Editing a minibinder against a DUF3168 protein

The target is a DUF3168 domain-containing protein from Rhodobacterales. Its binding site lies mostly across a face of beta strands, bordered by loops and a short stretch of helix.

Target sequence: MADGYALELQKALVAALKSSADVSALVAGRIYDHPPDGASLPYIRIGGIVPRPVRAQASRAAILTYSMEVHSRSGGSGRVEATKIGHAVTEALNEREDALASADLAVVQNHWITTTVERNNDGETYSAIVAFEALISG

The binder is a 67-residue miniprotein with four helices. Starting sequence: MSERERLKAKAREYAEGVLRGEISEEEAEAWLRSLSKKQRRQAVHELFRLFPEEPVLFHLAVVFAPR

Backbone model:
Amino acid sequence: MADGYALELQKALVAALKSSADVSALVAGRIYDHPPDGASLPYIRIGGIVPRPVRAQASRAAILTYSMEVHSRSGGSGRVEATKIGHAVTEALNEREDALASADLAVVQNHWITTTVERNNDGETYSAIVAFEALISG
Amino acid sequence: MSERERLKAKAREYAEGVLRGEISEEEAEAWLRSLSKKQRRQAVHELFRLFPEEPVLFHLAVVFAPR
């Protein structure tokens, strides 16, 4: 049986990012699970959504870690652009559990972990990885 | 090959070794711990980029991410 929490969390994350005025101003609607070939930059890709290894513990709660991948080009202000989009993503999601709630998903905590920004090997693009941890009530 | 590219190749080598059971998580952690802050940021970024759906690698990257 597939893990419904990961799928529901992905849906909620996409909706929250699309609802953010700051994110939309930077990437328009370019938030993808699978970006189309030749996707215009900048865009956000949903990275991994994975369960955290947990010791046998308490209740039906699940801990999911996930990342948002920001892609921008290096020309002009690529590192600055990737950094700004990463910040907008963080503002849209960090501690915004209400924005992630739905009938099928109760997010108890959604906390930013880290952001890393690096120039890609192609020399033409930058990536920002914005990582979070979500505690899901089961 | 630049130092940056060698570091990324090494990160991939450790990640793949962990996934195949050829490198222990402790061994990968020791390597990550040996890196400078700048190098660790680059290595962690590579783990997130290449292996975002592998829980063991994602969590290694989280633990060693620069603050």
């Amino acid at each position: 049986m597939a893990d419904g929490y990961a799928l529901e969390l992905q849906k909620a994350l996409v909706a929250a990012l699309k609802s953010s005025a700051d994110v939309s101003a930077l990437v328009a609607g370019r938030i993808y699970d699978h970006p189309p070939d030749g996707a215009s930059l900048p865009y956000i890709r949903i990275g991994g959504i994975v369960p955290r290894p947990v010791r046998a513990q308490a209740s039906r709660a699940a801990i999911l870690t996930y990342s948002m991948e920001v892609h921008s080009r290096s020309g002009g202000s690529g590192r600055v652009e990737a950094t700004k989009i990463g910040h907008a993503v963080t503002e849209a999601l960090n501690e915004r559990e209400d924005a992630l709630a739905s009938a099928d998903l109760a997010v108890v905590q959604n906390h930013w972990i880290t952001t890393t920004v690096e120039r890609n090997n192609d020399g033409e693009t930058y990536s920002a990885i914005v990582a979070f941890e979500a505690l899901i009530s089961g | 090959m630049s130092e940056r590219e060698r570091l990324k190749a090494k990160a991939r080598e450790y990640a793949e070794g962990v996934l195949r059971g050829e490198i222990s998580e402790e061994e990968a952690e020791a390597w990550l711990r040996s890196l400078s802050k700048k190098q660790r940021r680059q290595a962690v970024h590579e783990l997130f980029r290449l292996f975002p759906e592998e829980p063991v690698l994602f969590h290694l990257a989280v633990v060693f991410a620069p603050r």

All structures and outcomes here are computed, and none has been confirmed by experiment. Each mutant is compared with the reference, the best design up to that point, beginning with the starting sequence. Edits are always to the binder.

H59N changes a helix 4 histidine that rests against target P53. True or false: compared with the reference, this edit changes predicted binding very little.

Result: False; predicted binding deteriorates, and H59 stays. The mutant cannot be placed on the target with confidence, so its contacts are unknown. The smaller asparagine may fail to cover the proline as the histidine ring does.

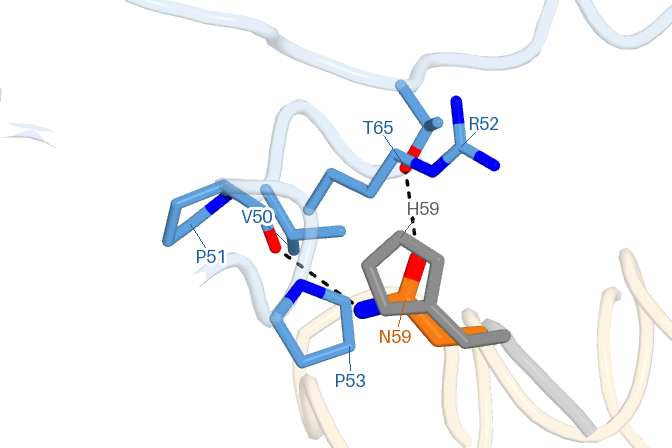
H59N near target V50, P51, R52 and P53, with the old side chain gray, the new one orange and target residues blue. The close-ups each come from a single predicted structure, whose polar contacts are dashed; the text follows the consensus of the predictions, so the two can differ.

L50Q replaces a helix 3 leucine that has no consistent contact with the target. Does predicted binding go up, go down or stay flat?

Result: Up, by a large margin, and this mutant becomes the reference. Q50 makes no consistent contact either, but binder H45 gains a hydrogen bond to target S127, while binder R49 now lies against S127 and hydrogen-bonds to target N120. The effect seems indirect, perhaps a change in how helix 3 settles on the strands.

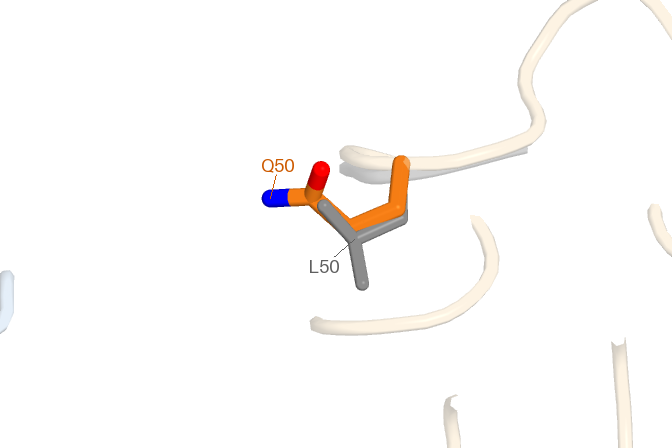
L50Q, with no target residue near enough to be drawn.

E53Q removes the charge from a loop glutamate that grazes target G47 and V50. True or false: this edit strengthens predicted binding.

Result: False; predicted binding is essentially unchanged, and the reference stands. Q53 brushes the same residues, plus target G48. With so light a contact, the charge appears to matter little in this design.

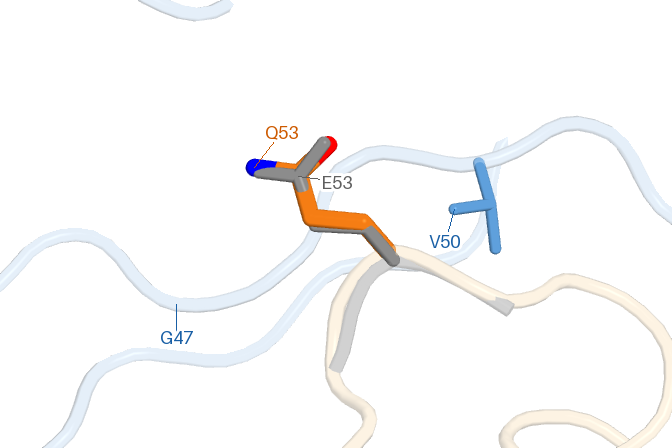
E53Q beside target G47 and V50.

E5G and K8Y come together in helix 1. Binder E5 only skims target N121, while K8 hydrogen-bonds to N121 and to the backbone of target R119. True or false: the pair makes little difference to predicted binding.

Result: False; predicted binding weakens, and neither edit is kept. Y8 retains the backbone bond but lies against target N121 without bonding to it. The contacts that arrived with L50Q disappear, although binder E53 and P66 gain packing. Glycine may loosen the helix, or the bulky tyrosine may shift the binder.

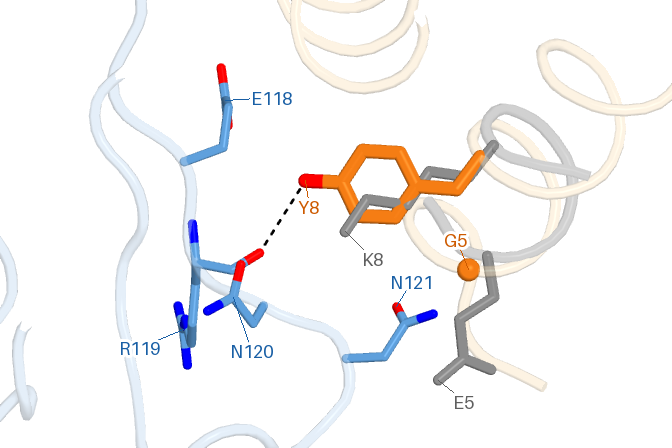
E5G and K8Y near target E118, R119, N120 and N121.

E3P changes a helix 1 residue with no lasting target contact, and F58L changes a helix 4 ring that sits on target V50, T65, Y66 and S67. Up, down or flat: predicted binding after both edits?

Result: Up, and both enter the reference. L58 covers only target V50 and T65, but binder F48 trades target T114 for T65 and S67. Binder E25 gains a salt bridge to target R55, while binder K8 loses its bond to target N121. The smaller leucine may make room for F48, though proline, often tolerated in a helix's first turn, could also contribute.

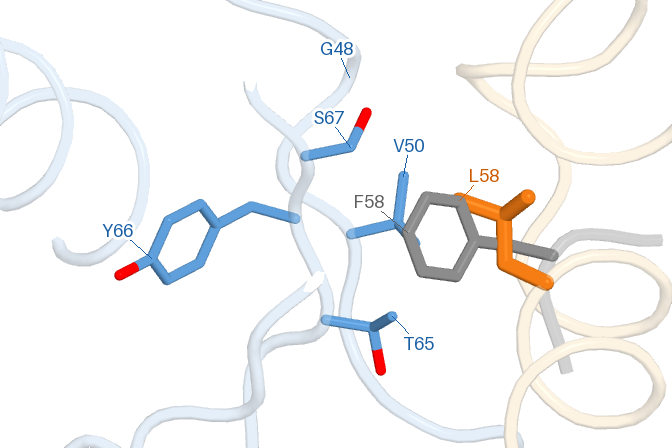
F58L among target V50, T65, Y66 and S67.

Q42V replaces a helix 3 glutamine lying against target E118, and E53D shortens the loop residue that now skims target G48 and V50. True or false: these edits strengthen predicted binding.

Result: False; predicted binding gets much weaker, and both are dropped. V42 hardly reaches target E118, while D53 keeps its light contacts. Binder F48 loses target T65, and binder R49 loses a hydrogen bond to target S127. Valine's short reach and poorer fit to helices are plausible causes, but the aspartate may share the blame.

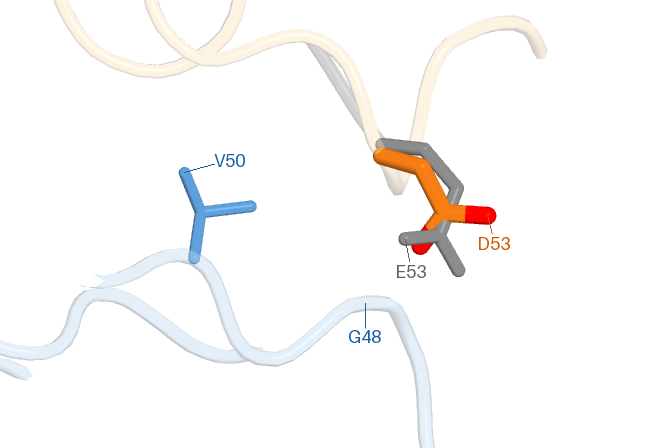
E53D beside target G48 and V50.

P55F puts an aromatic ring in place of a helix 4 proline nestled against target V50 and P51. True or false: predicted binding stays close to that of the reference.

Result: False; predicted binding deteriorates sharply, so P55 remains. No reliable bound arrangement emerges. Phenylalanine may be too large for this close approach, and proline may also help shape the start of the helix.

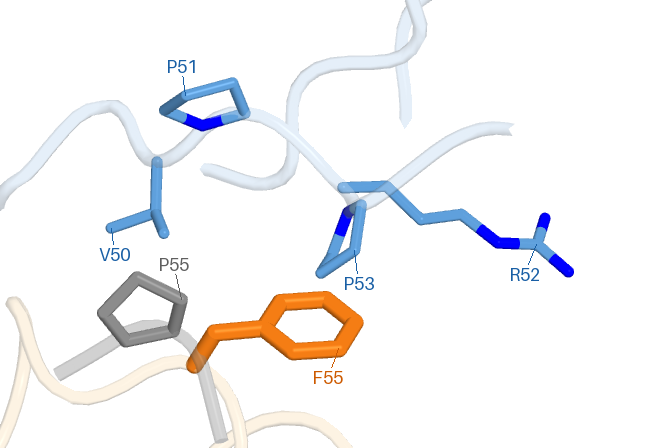
P55F near target V50, P51, R52 and P53.

P66G and R67E alter the binder's tail, where P66 makes a backbone hydrogen bond to target T114 and R67 brushes target W112 and I113. Is predicted binding up, down or flat?

Result: Down, and by a lot; the old tail is retained. Neither new residue holds a target contact, and the losses extend to the salt bridge between binder E25 and target R55 and to some helix 4 packing. Glycine could make the tail too flexible to hold its bond, though its effect cannot be separated from the charge reversal next door.

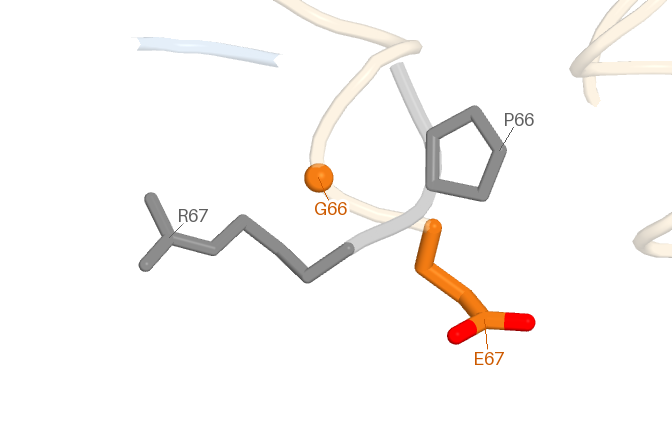
P66G and R67E, with the old binder laid onto the new pose and no target residue near enough to be drawn.

F48M replaces the helix 3 ring that lies across target T65, S67, I129 and A131. True or false: this edit improves predicted binding.

Result: False; predicted binding becomes far weaker, and F48 stays. M48 keeps target I129 and picks up T116 but leaves the other three. Binder P55 and V62 also lose contacts, although binder K8 regains its bond to target N121. Being hydrophobic is apparently not enough, as a flexible methionine seems to fill this patch less well than a broad, rigid ring.

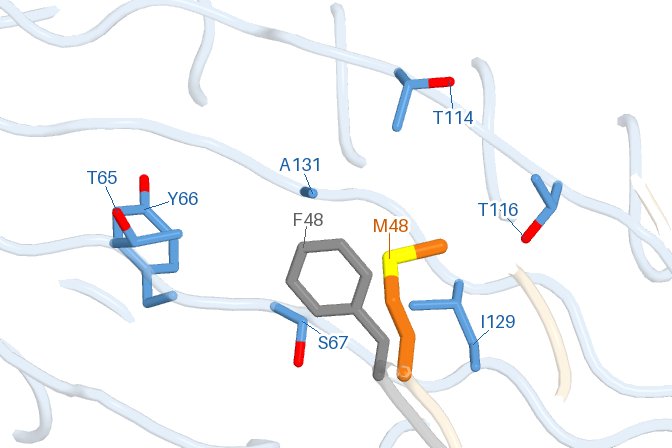
F48M among target T65, S67, T116, I129 and A131.

H45R and H59F replace two histidines. Binder H45, in helix 3, hydrogen-bonds to target T116 and S127 and contacts both the T116 to E118 and S127 to I129 strand segments. Binder H59 rests on target P53 and A56. True or false: these edits change predicted binding very little.

Result: False; predicted binding falls steeply, and both histidines stay. The mutant's placement is too uncertain to assign contacts. A long, charged arginine probably cannot reproduce the compact network around H45, but H59F may also cost something.

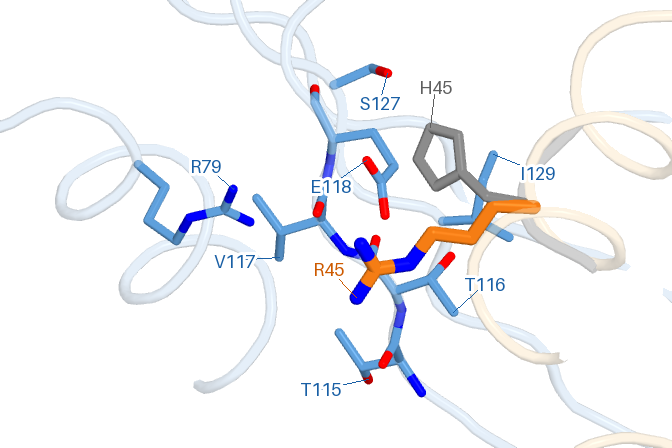
H45R, laid onto the earlier design's pose, near target T116, V117, E118, S127 and I129.

Q42N shortens the glutamine lying against target E118 by one methylene group and keeps its amide. Up, down or flat: predicted binding after this edit?

Result: Down, by a large margin, so Q42 is retained. N42 scarcely reaches target E118, and binder F48, P55 and H59 lose their respective contacts with target T65, P51 and A56. Both asparagine and the earlier valine are shorter than glutamine, which suggests that reach matters here.

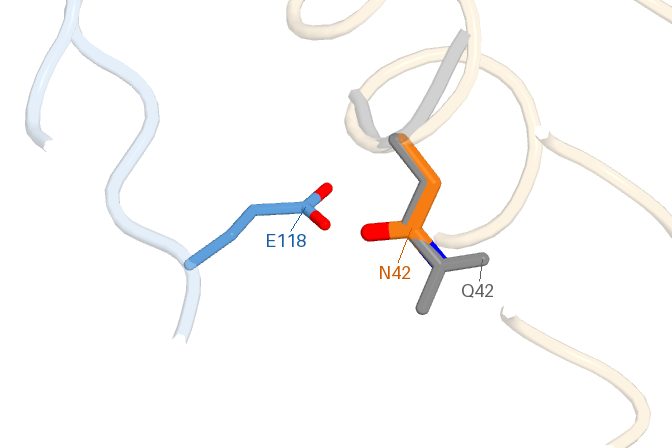
Q42N beside target E118.

A43V enlarges a helix 3 residue with no regular target contact, and E53Q neutralizes the loop glutamate that grazes target G48 and V50. True or false: together they strengthen predicted binding.

Result: True; predicted binding improves, and both join the reference. V43 still has no regular contact, and Q53 adds a light touch on target I49. Binder K8 regains its bond to target N121, and binder R4 no longer holds its positive charge close to that of target R119, though binder L58 loses target T65. Since E53Q alone made little difference earlier, valine may be adjusting the binder's own packing, but it is never tested by itself.

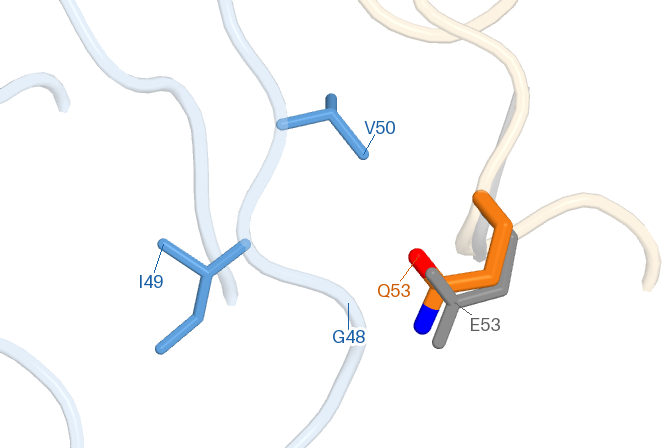
E53Q beside target G48, I49 and V50.

E29Y changes a helix 2 glutamate that skims target R55, and R67I changes the last residue, which now has no stable target contact. True or false: the pair leaves predicted binding about where it is.

Result: False; predicted binding declines, and the pair is discarded. Neither new side chain settles on the target, and binder K8 again loses its bond to target N121. These small contact changes do not reveal which edit is responsible.

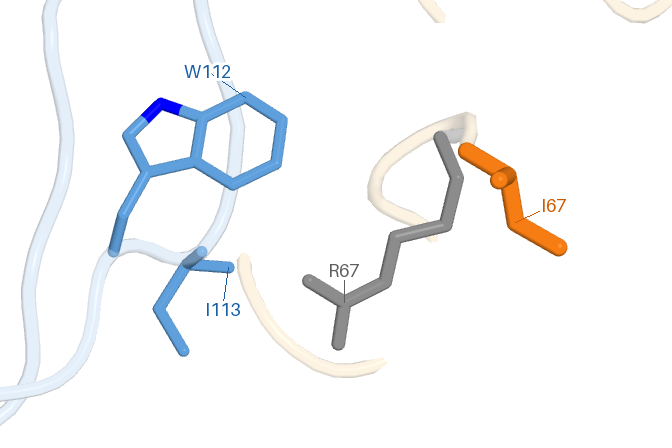
R67I near target W112 and I113.

E29W replaces that same glutamate near target R55, while R41S trims a helix 3 arginine that leans on target T116. Does predicted binding go up, go down or stay flat?

Result: Flat, and the reference is unchanged. W29 finds no lasting contact, S41 only brushes target T116 and E118, and binder R49 gains a salt bridge to target E69. Either the old contacts contribute little or the new bridge offsets their loss.

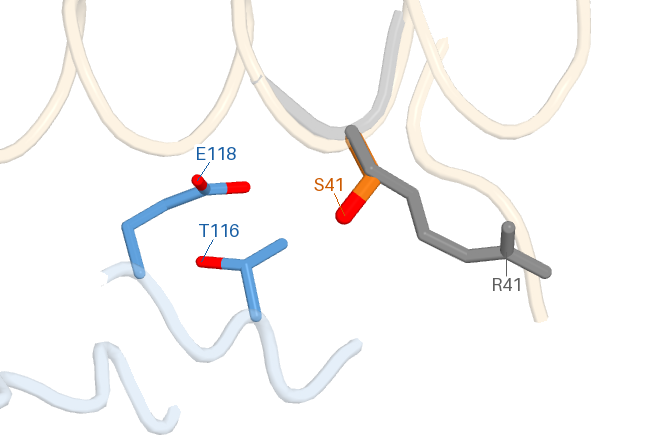
R41S near target T116 and E118.

R4W and H59W introduce two tryptophans. Binder R4, in helix 1, forms a salt bridge with target E118 and a hydrogen bond to the backbone of target R119, while binder H59 sits on target P53 and A56. True or false: these edits strengthen predicted binding.

Result: False; predicted binding gets weaker, and neither is carried forward. W4 loses both interactions. W59 keeps its partners and adds target R52, but binder V62 loses target E133. Losing arginine's polar contacts may outweigh anything the larger ring at 59 offers, though neither edit is tested alone.

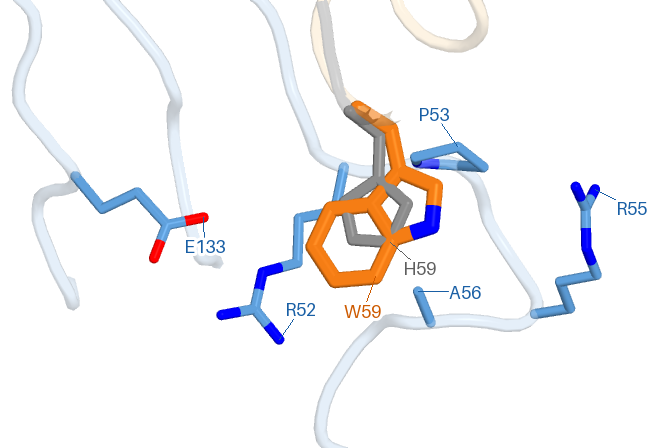
H59W among target R52, P53, A56 and E133.

R49Y replaces a helix 3 arginine that hydrogen-bonds to target N120 and S127 and lies along S127 and I129. Alongside it, P52T changes a binder loop proline that grazes target G48, I49 and V50. Up, down or flat: predicted binding after the pair?

Result: Down, steeply, and the reference stands. The mutant has no dependable placement on the target. Tyrosine probably cannot match arginine's flexible reach and hydrogen bonding, and losing the proline may also loosen the loop.

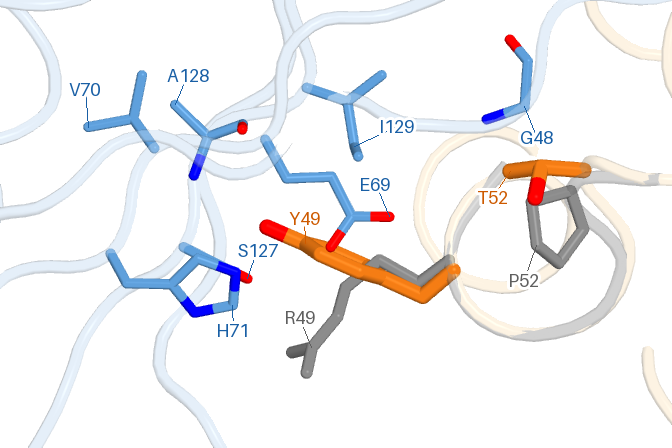
R49Y and P52T, laid onto the earlier design's pose, near target G48, E69, H71, S127 and I129.

The best design overall carries E3P, A43V, L50Q, E53Q and F58L. It is predicted to bind far better than the starting design, and its interface is modelled with confidence.

Final sequence: MSPRERLKAKAREYAEGVLRGEISEEEAEAWLRSLSKKQRRQVVHELFRQFPQEPVLLHLAVVFAPR

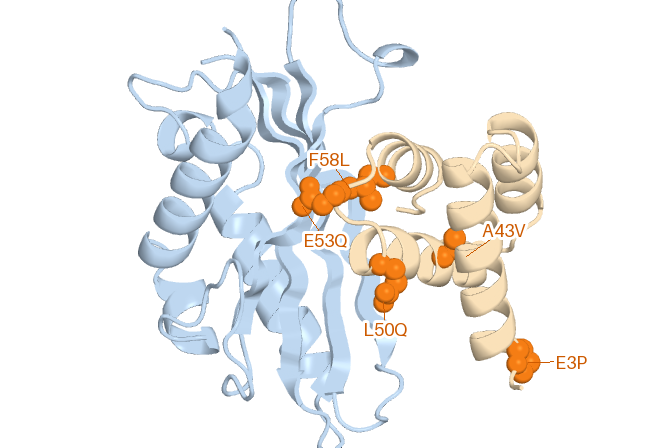
The whole final complex, with the target pale blue, the binder pale orange and side chains that differ from the start as orange spheres.

Against this target, the predictions favor a binder whose helix 3 carries the center of the interface. That means a glutamine at 42 long enough to reach target E118, a histidine at 45 bonding to target T116 and S127, a phenylalanine at 48 over target I129 and A131, and an arginine at 49 bonding to target N120 and S127. Single edits support the choices at 42 and 48, whereas those at 45 and 49 rest on contacts and paired edits.

Around that center, they favor compact P55, hydrophobic L58 and the H59 ring along the target's V50 to A56 stretch. Basic R4 and K8 on the binder reach target E118, R119 and N121, and binder P66 holds the tail at target T114. Positions with no direct contact also deserve attention, as L50Q shows. The predictions argue against shortening binder residue 42, giving up the ring at 48 or 59, or placing a bulky ring at 55 and, less certainly, against adding glycines or trading hydrogen-bonding lysines and arginines for aromatic residues.